Client: The target is a TfoX N-terminal domain protein from Alphaproteobacteria: MPVSRDYLDHVLELLAPLGPVKARAMFGGCSLSLDGASFALIADDVLYLKADAQNRPAFEAAGCRPFAPFEDRPQQTMSYYPPPETAFDDTDELLAWARPAVSAALRAKAAKKPARTKAPRTKP

The starting binder is a nanobody: EVQLVESGGGLVQPGRSLTLSCAASGSGFIFQEYGWYRQAPGKQRELVAAITFGGTIYADSVKGRFTISRDNAKNSIYLQMNSLRPEDTALYYCARDDFDDGGRQYWGQGTQVTVSS

Predicted structure:
Amino acid sequence: MPVSRDYLDHVLELLAPLGPVKARAMFGGCSLSLDGASFALIADDVLYLKADAQNRPAFEAAGCRPFAPFEDRPQQTMSYYPPPETAFDDTDELLAWARPAVSAALRAKAAKKPARTKAPRTKP
Amino acid sequence: EVQLVESGGGLVQPGRSLTLSCAASGSGFIFQEYGWYRQAPGKQRELVAAITFGGTIYADSVKGRFTISRDNAKNSIYLQMNSLRPEDTALYYCARDDFDDGGRQYWGQGTQVTVSS
């Protein structure tokens, strides 16, 4: 399902101090990036933040579970976690979870092999 | 590099069935969203069906007749098209939304479906 405009606008408002976050629509959600680094996604009006070995322990200590996008394959998870519900109480709380996710996204981007040259994508 | 190759199109009579296939190459097949679009001559491209993180979606015009599915072992996406009508005539495209690449969308070359007496 597409992300609701109200939910997306609320998330972007809370994340504004990170800088110019770009939101790109997907078939059933939204990808969030900063400076070309994908740090979050929204699916079913739930925000998931990128995690790697540096920030994953904080999510697990808080009892957060990784995103499992397919109901029939619950063990197939992605390294993206929802923050605790209390993180949405204010911007400072959400940023405490989001800034490490941006760092994880930047680390992942820096570790990537150079991409091949490709033609620009045509929109439908 | 992500590549999508559609197959299975052709000329069929109204009321018949076709199955379209989309072979995906590149890494990350399991964790991406896929969809089928179609474009009839003189019309804008429209979404037909998609496998999303929240489930499957279908255009109203194909609900009950078309079924999208995936086979992770074969890295393939399918569109089963039953009870075909002349208005289903279009070039059908497979597309992938790649959330690790900023939600970038990738497209195949298309496969033609023609439904005619």

Consultant: All structures and outcomes here are computed predictions, with no experiment to confirm them.

Client: Is the D100E, G102A variant worth synthesizing for tighter binding?

Consultant: Likely yes: predicted binding improves, making it the running best. In CDR3, E100 keeps the hydrogen bonds to target S38 and Y80, rests against Y80 and adds a salt bridge to target K50. A102 keeps its backbone bond to S38. Glutamate's reach may explain the gain, though neither mutation is isolated.

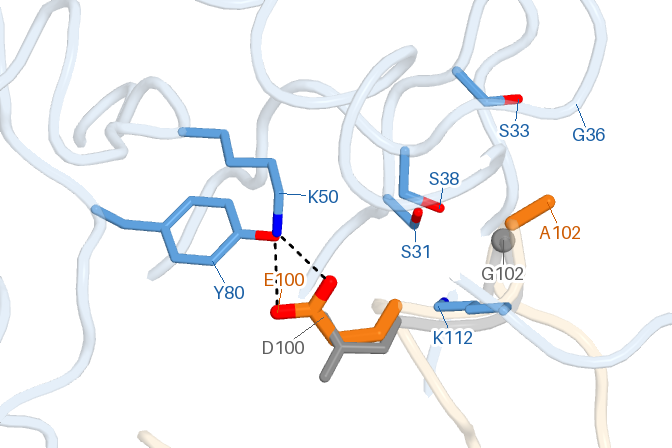
D100E and G102A near target S38, K50 and Y80, with old side chains gray, new ones orange and target residues blue. In every panel, a dashed line is a polar contact in that particular model; only those that persist from model to model count as bonds in the text.

Client: Is the E33D, F53R, F99Y variant a weaker or stronger partner?

Consultant: Neither, as modelled, so it is set aside. The pose shifts: R53 forms a salt bridge with target D44, while Y99 moves toward target F67, P69 and F70, giving up backbone bonds to S31 and S38. Gains and losses may cancel.

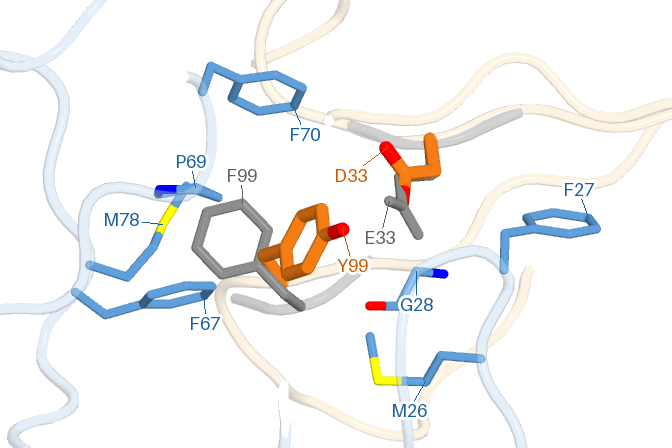
F99Y and E33D near target M26, F27 and F70, with the old binder laid onto the new pose.

Client: Are E33V, G54F and I57M together favourable or unfavourable?

Consultant: They are predicted to be neutral, and are not kept. V33 loses the hydrogen bonds to the backbone of target F27 and G28. In a shifted pose, F54 finds new packing against target M26, G28, G29 and A43, and M57 against F27, perhaps compensating.

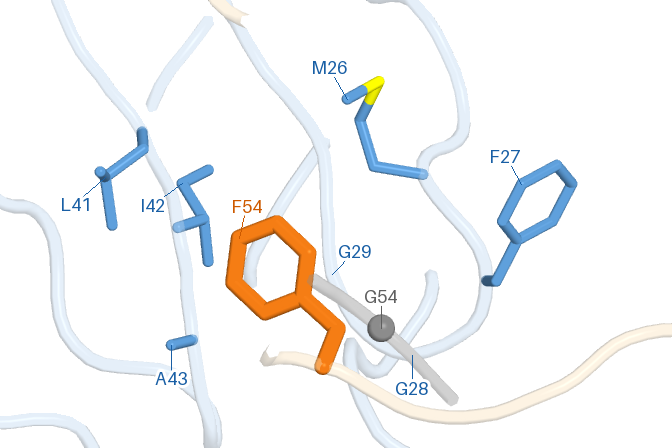
G54F near target M26, G28 and A43, with the old binder laid onto the new pose.

Client: With D97Y, is binding tightened or loosened?

Consultant: Tightened, by the prediction, and this becomes the running best. This CDR3 position loses its hydrogen bond to the target F27 backbone but still lies against M26 and F27. An aromatic ring plausibly suits those nonpolar neighbours better than a charge.

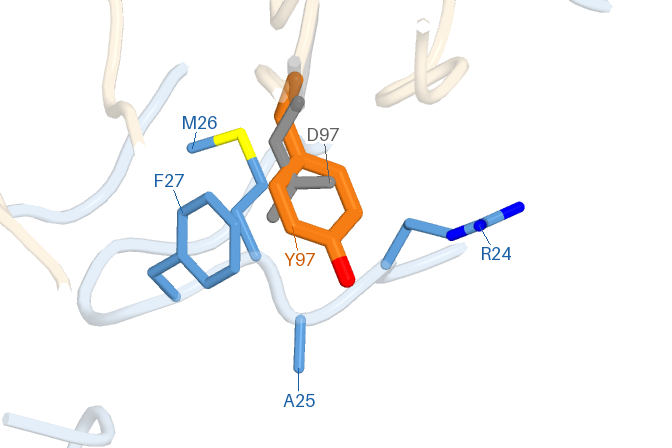
D97Y beside target M26 and F27.

Client: How does F99W change affinity?

Consultant: It lowers predicted affinity, so F99 stays. The larger CDR3 ring reaches target G28 through S31 but leaves M78 and Y80, and the backbone bond to S38 goes. Binder E33 also loses contacts, suggesting that the fit around it suffers.

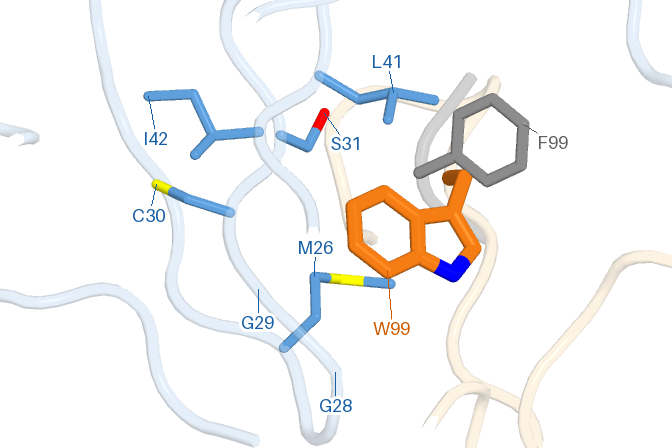
F99W among target M26, C30, S31 and L41.

Client: Is D101S worth making for tighter binding?

Consultant: Probably not; computed binding is about the same, and D101 stays. Either side chain only grazes target S38, so little seems to be at stake.

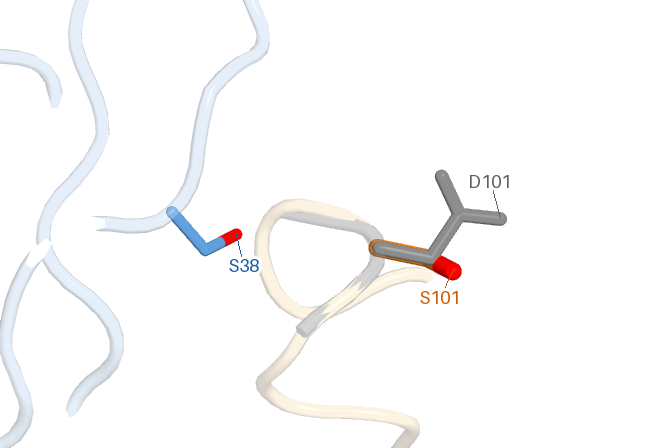
D101S near target S38.

Client: Do F31E and F53P make a weaker or stronger partner?

Consultant: Far weaker, the prediction says, so both are dropped. In the running best, F31 of CDR1 and F53 of CDR2 cover a largely nonpolar target patch including F67, P69, F70 and M78. A charge and a proline probably suit it poorly, but the variant has no reliable structure to inspect.

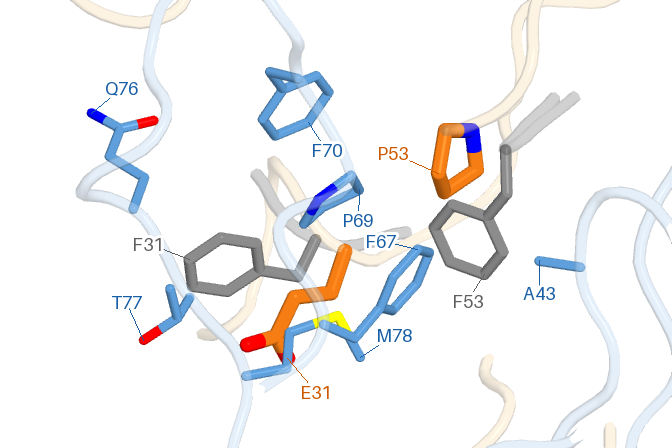
F53P and F31E near target F67, P69 and M78, with the variant laid onto the earlier design's pose.

Client: State whether F31Q with Y97L is favourable or unfavourable.

Consultant: Unfavourable in the prediction, so neither is kept. Q31 retains target M78 but loses P69, F70, Q76 and T77, while L97 still meets target M26 and F27. The lost packing is a plausible cause, though binder E33 sheds contacts too.

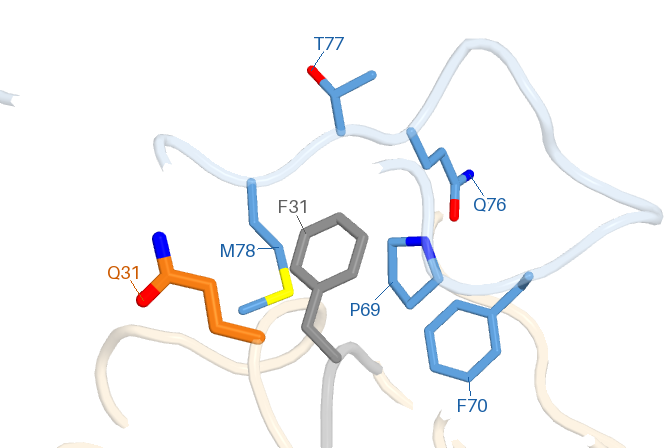
F31Q near target P69, F70 and M78.

Client: Does F99M tighten or loosen binding?

Consultant: It loosens modelled binding and is dropped. Methionine keeps target M26, L41 and Y80 but loses M78 and the backbone bond to S31. A flexible chain may fill this site less well than phenylalanine.

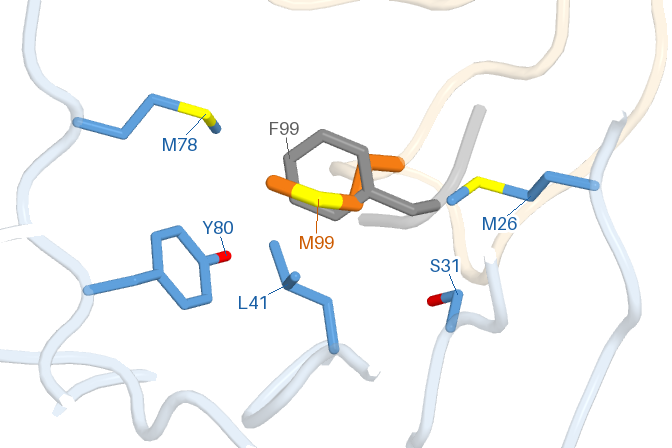
F99M among target M26, L41, M78 and Y80.

Client: How do Y34K, I57R and E100R change affinity?

Consultant: Predicted affinity falls sharply, and the running best stands. Binder Y34 and I57 only brush the target, but E100 pairs with target K50, which arginine could repel. That is an inference, since the variant cannot be placed with confidence.

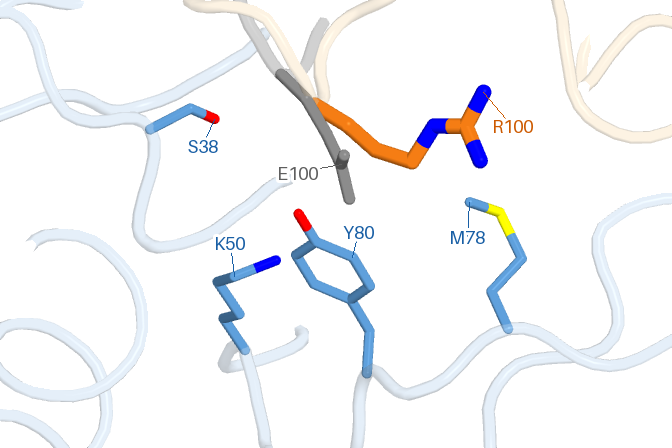
E100R near target K50 and Y80.

Client: Would E33V with F99V be worth synthesizing?

Consultant: No, it is expected to bind far worse, and is discarded. No dependable pose emerges. Valine cannot reproduce E33's side-chain hydrogen bonds to the target F27–G29 backbone, and is probably too small to span target M26, L41, M78 and Y80 as F99 does.

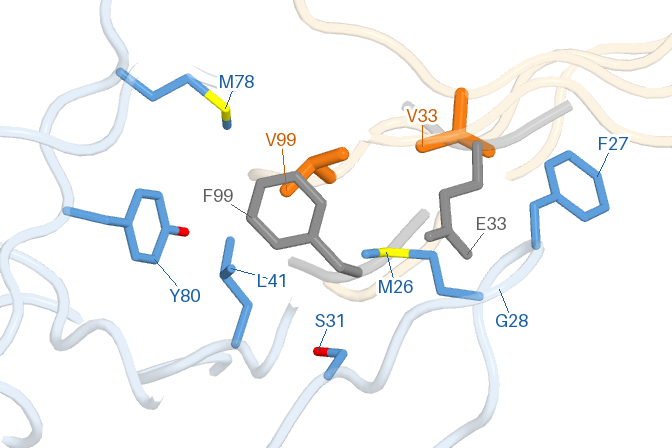
F99V and E33V near target M26, F27, L41 and Y80.

Client: Is the T52A, I57K, Y97F variant weaker or stronger?

Consultant: Neither, by the prediction, so nothing carries forward. A52 keeps target F27 but loses G28. K57 gains contact with F27, while binder F97 and Y37 lose theirs. The packing seems merely redistributed.

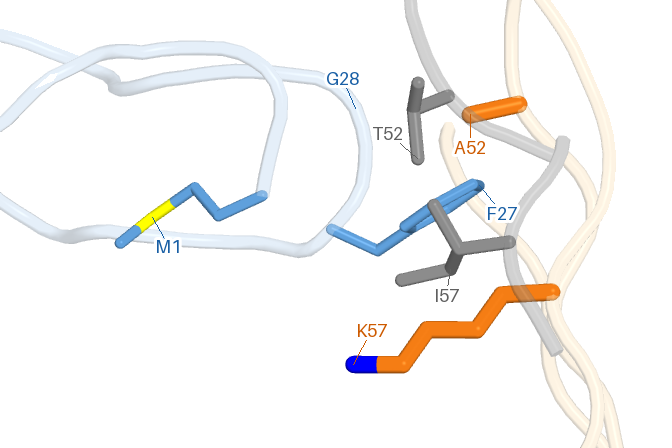
T52A and I57K near target M1, F27 and G28.

Client: Are I30M, I57K and F99W favourable or unfavourable together?

Consultant: Favourable, as computed, and all three enter the running best. In CDR1, M30 settles against target F70 and Q76, which isoleucine only skims. K57 stays peripheral, W99 again trades target M78 and Y80 for G28 through S31, and binder E100 gains a backbone bond to target K112. Since F99W alone fares worse, its companions seem to matter, though their shares are unknown.

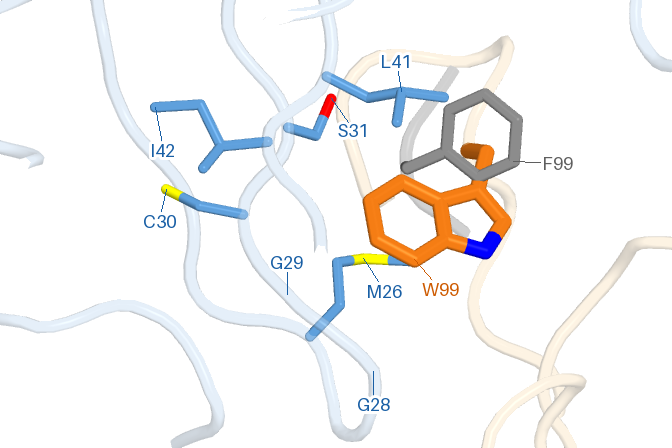
F99W beside target M26, G28, C30 and L41.

Client: With K57S and A102S, is binding tightened or loosened?

Consultant: Loosened, in the prediction, so both are left out. S57 loses a faint touch on target F27. S102 swaps packing against target G36 and the backbone bond to S38 for hydrogen bonds to R24 and G36, possibly a poor exchange.

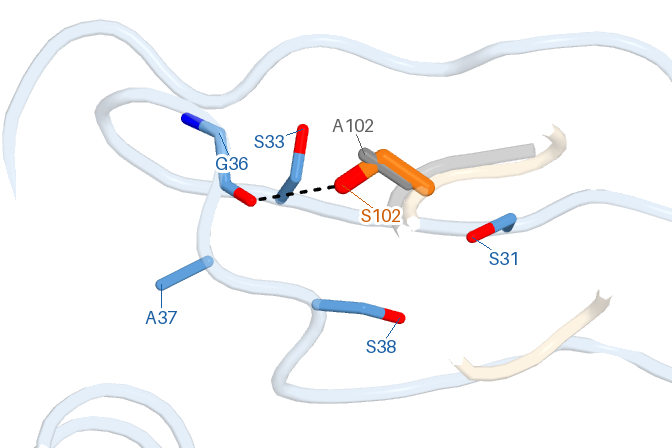
A102S near target G36 and S38.

Client: What do F31H, G103R and R104N do to affinity?

Consultant: They greatly lower predicted affinity and are dropped. Histidine is more polar than F31, which lies against target P69, F70 and M78, and arginine may crowd the spot where G103 skirts target R24, M26 and S31. Binder R104 has no stable contact to lose. With no trustworthy pose, the cause stays uncertain.

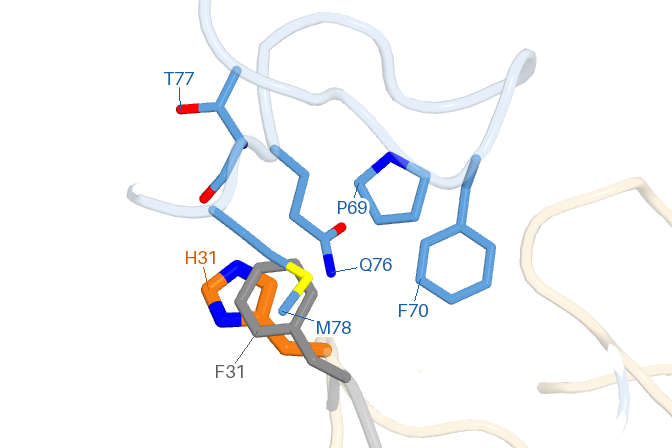
F31H near target P69, F70 and M78.

Client: Is F31L with Y97D worth making?

Consultant: No, it is predicted to bind worse, and the running best holds. L31 loses target F70 and T77. D97 regains its hydrogen bond to the target F27 backbone, but binder E33 loses its own. Removing either ring may contribute.

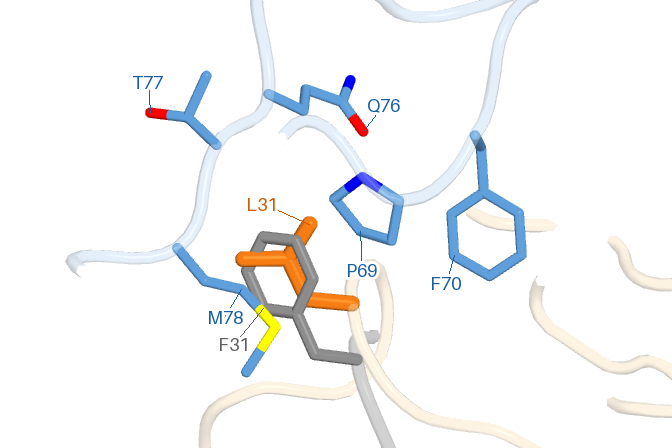
F31L near target F70, T77 and M78.

Client: Is the E33D, T52A variant a weaker or stronger partner?

Consultant: Stronger, as modelled, and it becomes the running best. The shorter D33 keeps the hydrogen bonds to the backbone of target F27 and G28. A52 meets target F27 where threonine meets G28, and binder E100 regains a hydrogen bond to target Y80. Smaller side chains may seat this target loop better, although each mutation also appears in an earlier neutral combination, so context seems to matter.

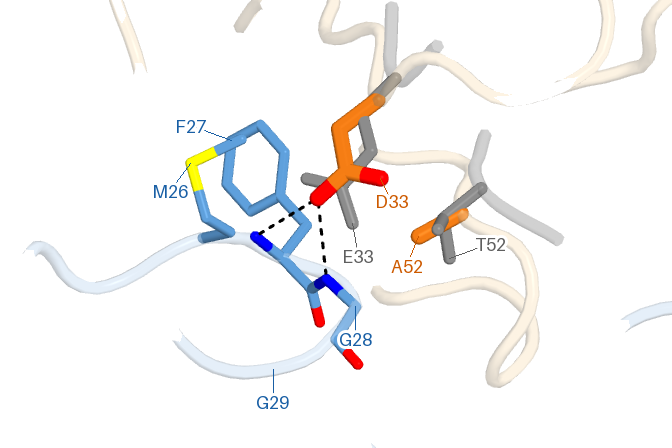
E33D and T52A beside target M26, F27 and G28.

Client: Which design is best overall?

Consultant: The one carrying I30M, E33D, T52A, I57K, D97Y, F99W, D100E and G102A. Its modelled interface is confident, and it is predicted to bind far better than the start: EVQLVESGGGLVQPGRSLTLSCAASGSGFMFQDYGWYRQAPGKQRELVAAIAFGGTKYADSVKGRFTISRDNAKNSIYLQMNSLRPEDTALYYCARYDWEDAGRQYWGQGTQVTVSS

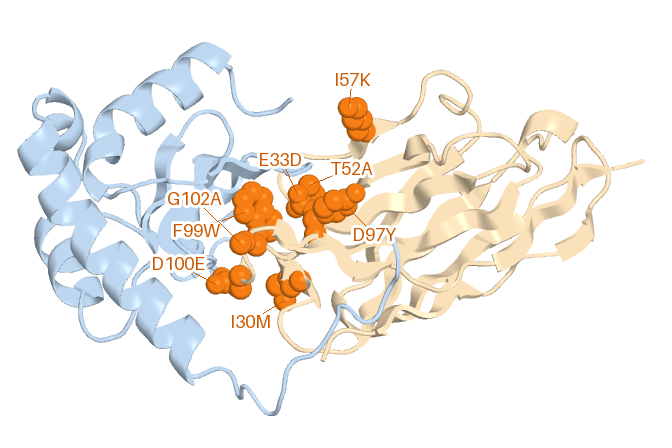
The final complex, with the target pale blue, the binder pale orange and side chains that differ from the start as orange spheres.

Client: What does this target want from a binder?

Consultant: The predictions favour enclosing the target's M26–G28 loop. Binder Y37, L47, A50, A52 and Y97 surround target F27, with tyrosine preferred to aspartate at 97, while an acidic side chain at binder position 33 hydrogen-bonds to the loop's backbone. On the target patch around P69, F70 and M78, they favour nonpolar bulk from binder F31, F53 and M30.

In CDR3, they favour an aromatic at 99 against target M26 and L41: phenylalanine beats methionine and tryptophan in single swaps, and tryptophan advances only alongside I30M and I57K. They also favour the pairing of E100, which reaches target K50 and Y80, with a small A102 beside target G36 and S38.

They argue against replacing binder F31, or introducing proline at 53, valine at 99 or arginine at 100 or 103, though each of those warnings comes from combined mutations.